Interviewer: How does an antibody grip a surface crowded with arginines, whose side chains are long, flexible and positively charged? That is the problem at this strand-and-loop site on a MaoC domain protein dehydratase from Pseudonocardiaceae.

The target sequence is MPELAFEDLTPGRVFDLGTVTVDRDEMVDFARKFDPQPFHLDEEAAQQSLFKGLAASGWFTTGLWMRAYVDHVLLRATSLASPGGEEIRWPAPVYAGDVLTASLEILDARRSRSRPEMGLVTLGARMHRGDTLVFSARFTGMFGVREA

The starting antibody Fv is VH: EVQLQQSGPELVQPGASVKISCKTSGYEFTIFDMHWVKQSHGKSLEWIGGIDIPKDEISYKQSFKDKATLTVDKSSSTAYMELNSLTSEDSAVYYCATNDFLYWGQGTLVTVSA VL: DILLTQSPAILSVSPGERVSFSCRASQSVDDRLHWFQQRINGSPRLLIEYADKLRSGIPSRFSGSGSGTDFTLTINSVESEDIADYYCQQDKSKPLTFGSGTKLEIK

Designer: HC and LC mark the antibody's heavy and light chains, each numbered sequentially, and unprefixed residues belong to the target. All structures and binding effects here are computed and may be mistaken.

Interviewer: What happens to binding if we go with HC N99->D?

Designer: It is predicted to get much weaker. In CDR-H3, HC N99 hydrogen-bonds to R110, partly through its backbone, while the aspartate variant finds no reliable binding pose. An acid looks attractive beside arginine, but it may crowd the negative charge of neighbouring HC D100.

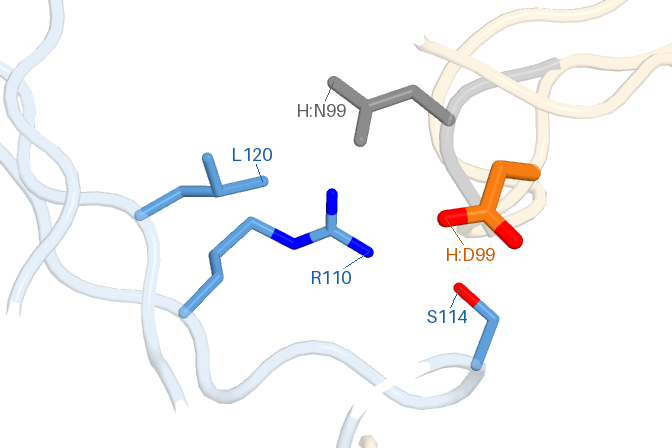
HC N99->D is laid onto the earlier pose near R110, S114 and L120, with the old side chain gray, the new one orange and target residues blue. These views use one predicted model apiece and draw its polar contacts as dashes; some don't hold up in repeat predictions, and the text doesn't count them.

Interviewer: Does the HC N99->Q variant hold onto the target as well as before?

Designer: Yes, and the prediction is even better. Glutamine gives up those hydrogen bonds and only grazes R110, and HC L102 loses its packing there. However, HC D100 now lies against R110 and forms a salt bridge, so the longer neutral amide may help by letting its neighbour engage. This becomes the working design.

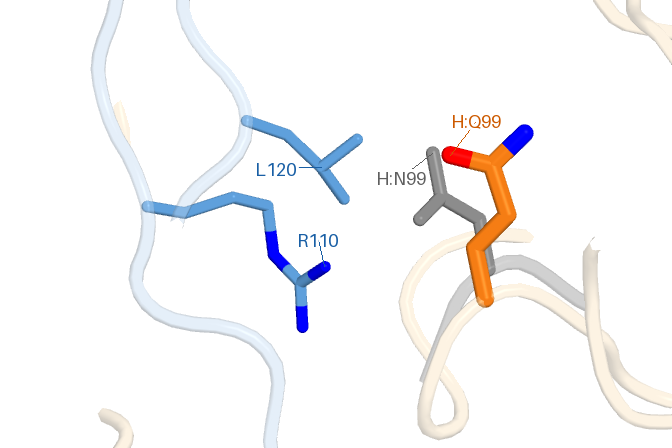
HC N99->Q is shown with R110 and L120.

Interviewer: Say what LC Y50->D does to the interaction.

Designer: It loosens it drastically in the model. The CDR-L2 tyrosine rests against R111 and R113 and hydrogen-bonds to the S112 backbone. With aspartate, no convincing complex emerges. Those arginines seem to need a broad surface to lie on, which a small acid cannot supply.

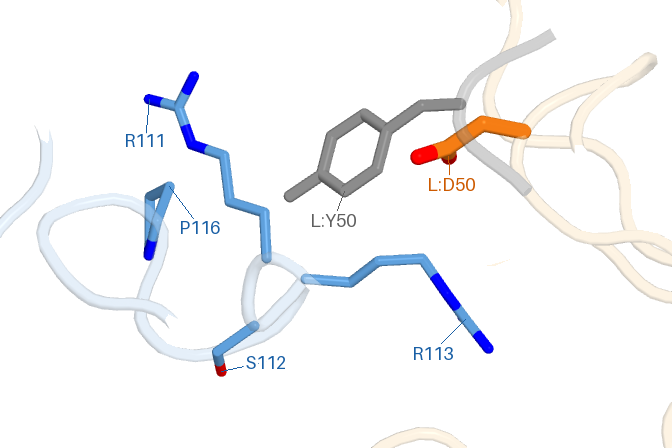
LC Y50->D is shown with R111, S112, R113 and P116.

Interviewer: Were the binder to carry HC D100->G, how would it fare?

Designer: Likely far worse than the working design. This CDR-H3 aspartate pairs with R110, packs against R110 and R113, and makes hydrogen bonds with R113 that involve both backbones. Glycine removes the side chain and probably makes the loop floppier, leaving no dependable pose.

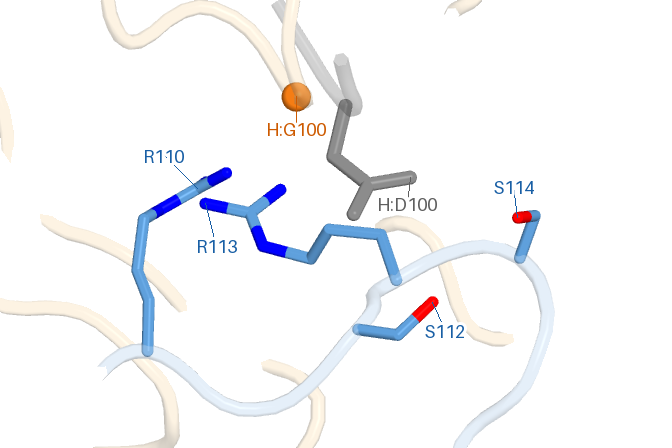
HC D100->G is shown with R110, S112, R113 and S114.

Interviewer: Is HC I58->T expected to enhance or reduce affinity?

Designer: It is expected to reduce it sharply. Neither residue at this CDR-H2 position makes lasting contact with the target. Elsewhere, HC L102 regains R110 and LC R55 loses its hydrogen bond to the A109 backbone, but these shifts don't readily explain so large a drop.

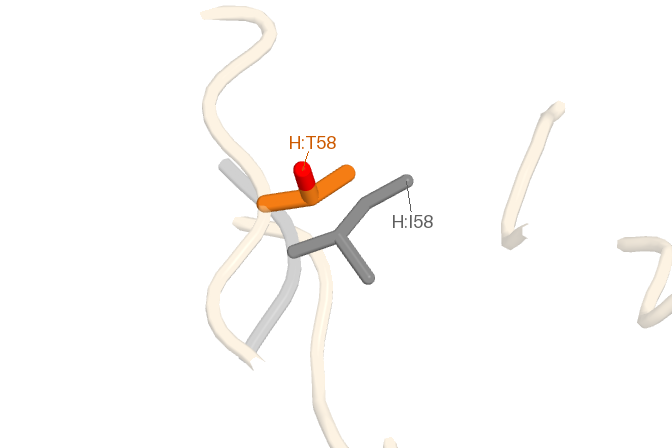
HC I58->T is shown with no target residue close enough to draw.

Interviewer: What happens if we go with HC D100->N?

Designer: Predicted binding falls steeply, and the pose becomes uncertain. Asparagine keeps roughly the same shape and can still hydrogen-bond, but it cannot make the salt bridge to R110. That suggests the charge itself matters.

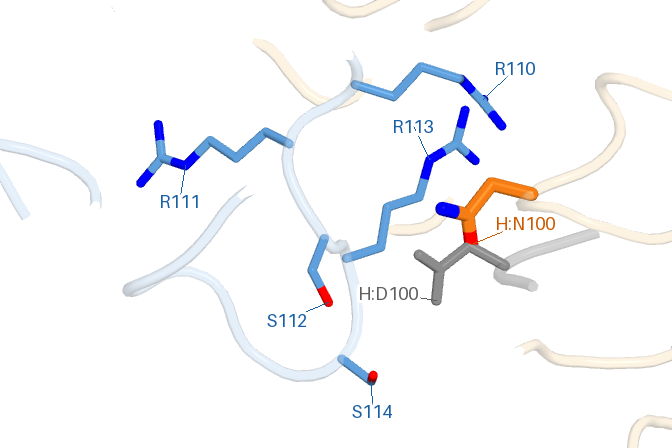
HC D100->N is shown with the target stretch from R110 to S114.

Interviewer: Does the HC D52->Y variant hold on as well as the working design?

Designer: Yes, about as well in the model. The CDR-H2 aspartate has no consistent contact, whereas tyrosine reaches S114 and R115. HC Q99 and HC L102 also engage R110, but HC D100 trades its salt bridge and packing there for a hydrogen bond to S114. Gains and losses may cancel, and the swap is not kept.

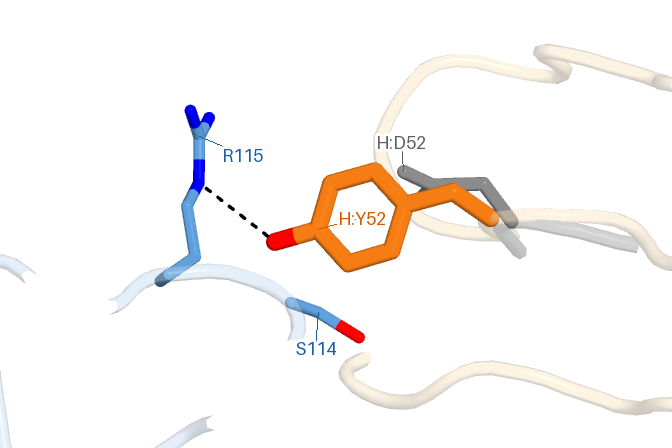
HC D52->Y is shown with S114 and R115.

Interviewer: Say what LC R55->L does to the interaction.

Designer: It is predicted to loosen it. This CDR-L2 arginine sits near the like-charged R110, yet it packs there, forms a salt bridge with D108 and hydrogen-bonds to the A109 backbone. Leucine merely brushes R110. LC S56 also leaves D108, and HC D100 loses its salt bridge, although CDR-H3 finds other contacts with R110. The arginine's polar links apparently outweigh any repulsion.

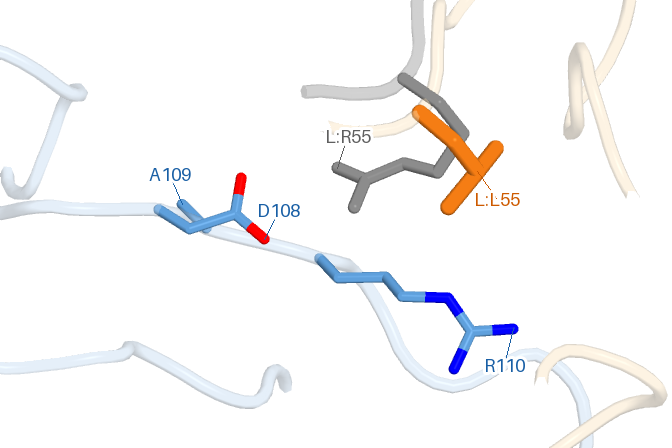
LC R55->L is shown with D108, A109 and R110.

Interviewer: Were the binder to carry LC D91->N, how would it compare?

Designer: Likely much worse. From CDR-L3, the aspartate forms a salt bridge with R113, and its neutral counterpart yields no trustworthy pose. Antibody side chains surround R113, so it probably needs this countercharge to offset the water it gives up.

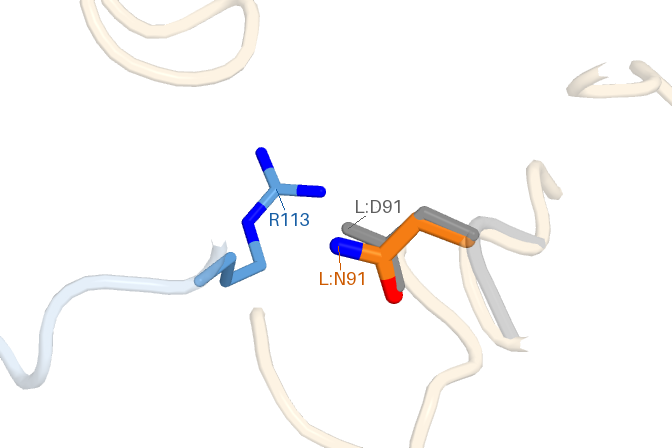
LC D91->N is laid onto the earlier pose beside R113.

Interviewer: Is HC E28->F expected to raise or lower affinity?

Designer: It is expected to do neither. The CDR-H1 glutamate hardly reaches P83, while phenylalanine settles against it. Aromatic rings suit proline, but this contact seems too peripheral to matter, and the working design keeps glutamate.

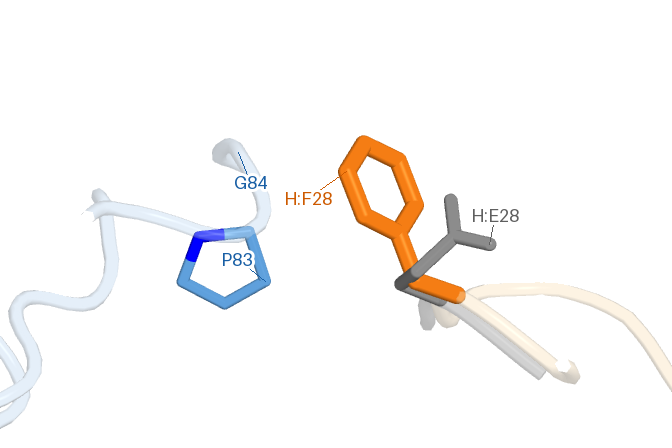
HC E28->F is shown with P83 and G84.

Interviewer: What happens to binding with HC F101->K?

Designer: It gets far weaker in the prediction, with no settled pose. The CDR-H3 phenylalanine only skims R113, so lost contact explains little. Lysine may bring an unwelcome positive charge near that arginine, or the ring may be needed to support the loop.

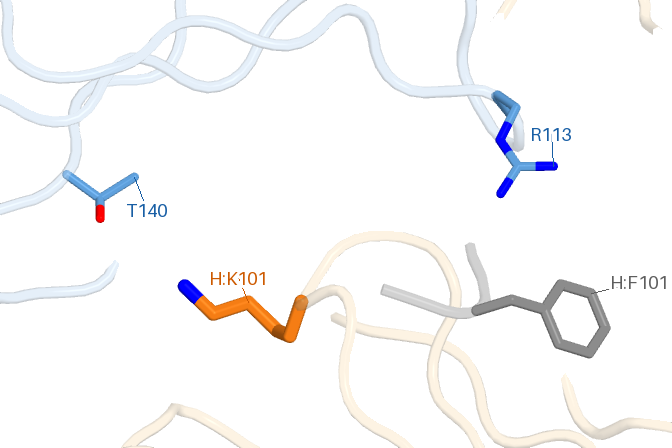
HC F101->K is laid onto the earlier pose near R113 and T140.

Interviewer: Does the LC Y50->W variant hold on as well as before?

Designer: Yes, and it is predicted to hold better. Tryptophan keeps the packing against R111 and R113, while the hydrogen bond moves from the backbone of S112 to that of R111. Its larger ring plausibly gives the arginines more surface, which also fits the result with aspartate. The swap joins HC Q99 in the working design.

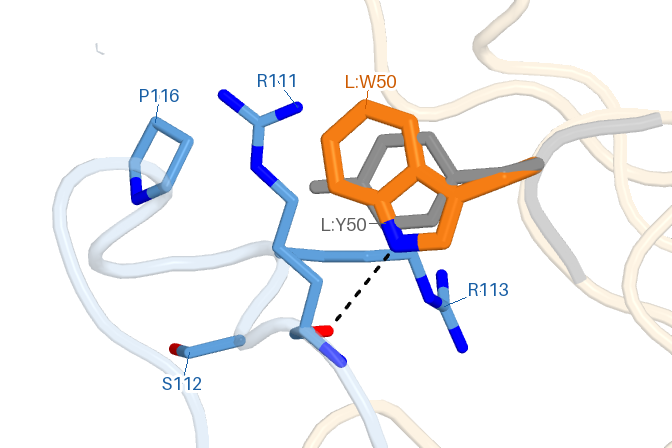
LC Y50->W is shown with R111, S112, R113 and P116.

Interviewer: Say what LC R32->W does to the interaction.

Designer: It loosens the modelled interaction. The CDR-L1 arginine hydrogen-bonds to the R113 backbone. Tryptophan instead leans on R113 and P116, and LC S56 slips off D108. The added packing seems not to repay the lost hydrogen bond.

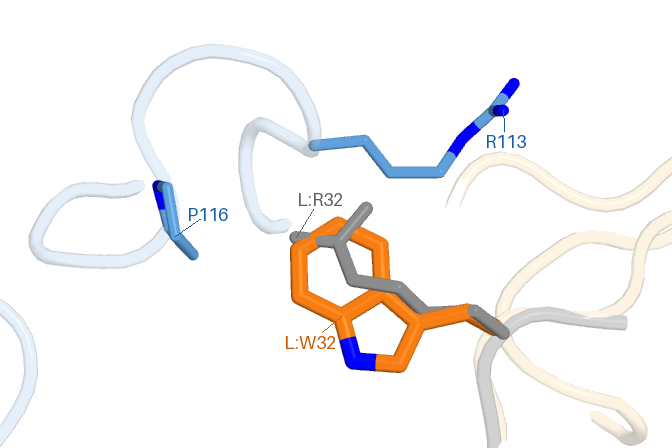
LC R32->W is shown with R113 and P116.

Interviewer: Were the binder to carry HC F32->M, how would it fare?

Designer: Likely far worse. The CDR-H1 phenylalanine sits against L120, but methionine turns to P83. HC E28 also meets P83 and HC D33 picks up S114 and R115, while LC R55 loses its bond to A109 and LC S56 leaves D108. The rigid ring may keep the whole antibody seated in a way that flexible methionine cannot.

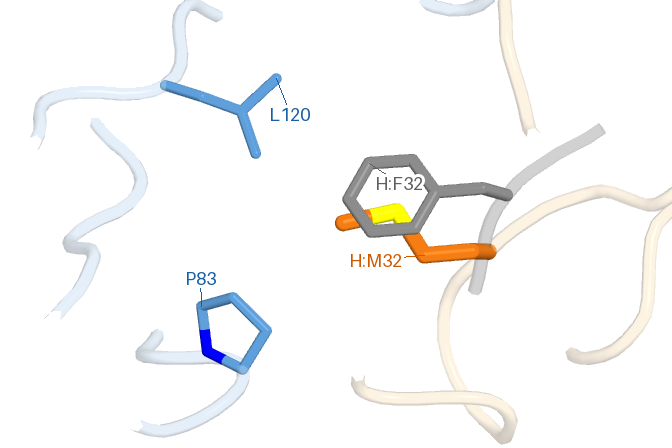
HC F32->M is shown with P83 and L120.

Interviewer: Is HC D100->Y expected to enhance or reduce affinity?

Designer: It is expected to reduce it greatly, with no credible pose. In the working design, the aspartate bonds to the backbones of R113 and S114 as well as pairing with R110. Tyrosine is probably too bulky here and, like glycine and asparagine, it lacks the charge.

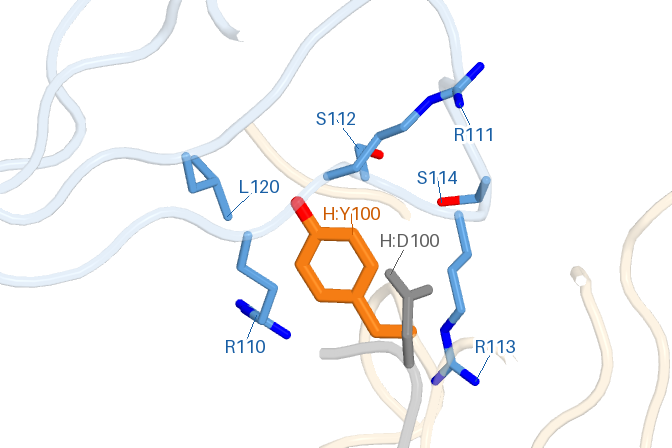
HC D100->Y is shown with R110 through S114, and L120.

Interviewer: What happens if we go with LC R32->M?

Designer: Predicted binding gets much weaker. Methionine cannot donate the hydrogen bond to the R113 backbone and makes no stable contact in its place. Tryptophan at least offers packing, which may be why it costs less.

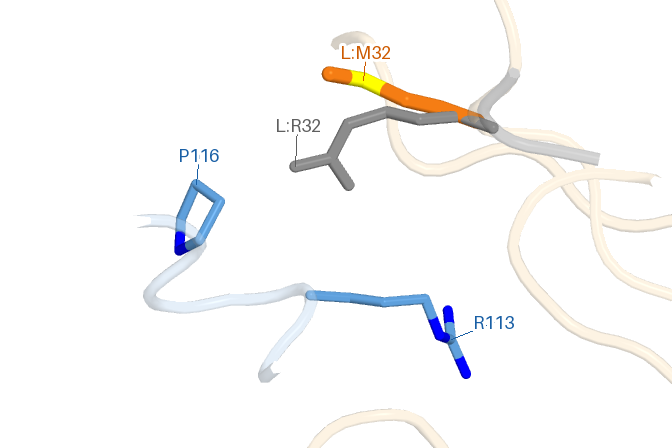
LC R32->M is shown with R113 and P116.

Interviewer: Does the LC E49->W variant hold on as well as the working design?

Designer: No, it is predicted to hold far less well. This framework glutamate forms salt bridges with both R110 and R113. Tryptophan removes the charge and adds bulk between them, and no reliable complex results.

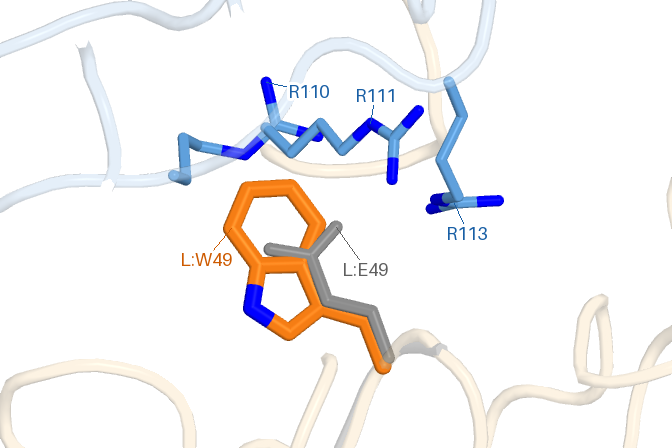
LC E49->W is laid onto the earlier pose near R110, R111 and R113.

Interviewer: Which design comes out best overall?

Designer: The one carrying HC N99->Q and LC Y50->W. It is predicted to bind far better than the starting antibody, though confidence in its modelled interface is only moderate.

Its sequence is VH: EVQLQQSGPELVQPGASVKISCKTSGYEFTIFDMHWVKQSHGKSLEWIGGIDIPKDEISYKQSFKDKATLTVDKSSSTAYMELNSLTSEDSAVYYCATQDFLYWGQGTLVTVSA VL: DILLTQSPAILSVSPGERVSFSCRASQSVDDRLHWFQQRINGSPRLLIEWADKLRSGIPSRFSGSGSGTDFTLTINSVESEDIADYYCQQDKSKPLTFGSGTKLEIK

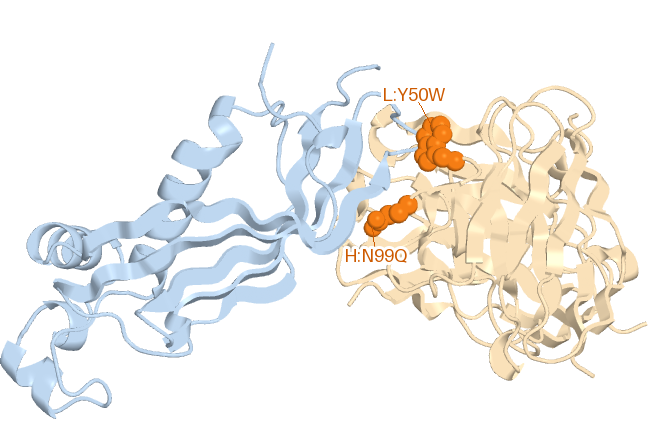
The whole final complex shows the target in pale blue and the binder in pale orange, with the side chains at HC 99 and LC 50 as orange spheres.

Interviewer: So what does this target want from a binder?

Designer: The predictions favor well-placed acids around R110 and R113, at HC D100, LC E49 and LC D91. They favor a broad aromatic at LC 50 against R111 and R113, phenylalanine at HC 32 against L120, and neutral glutamine at HC 99. Arginine suits LC 32 and LC 55, where it reaches the target's backbone and, from LC 55, D108.

They argue against neutralizing those acids, adding new ones at HC 99 or LC 50, or trading the two arginines for hydrophobic residues. HC F101 and HC I58 appear best left alone despite little or no direct contact, and extra aromatics at HC 28 or HC 52 bring no predicted gain.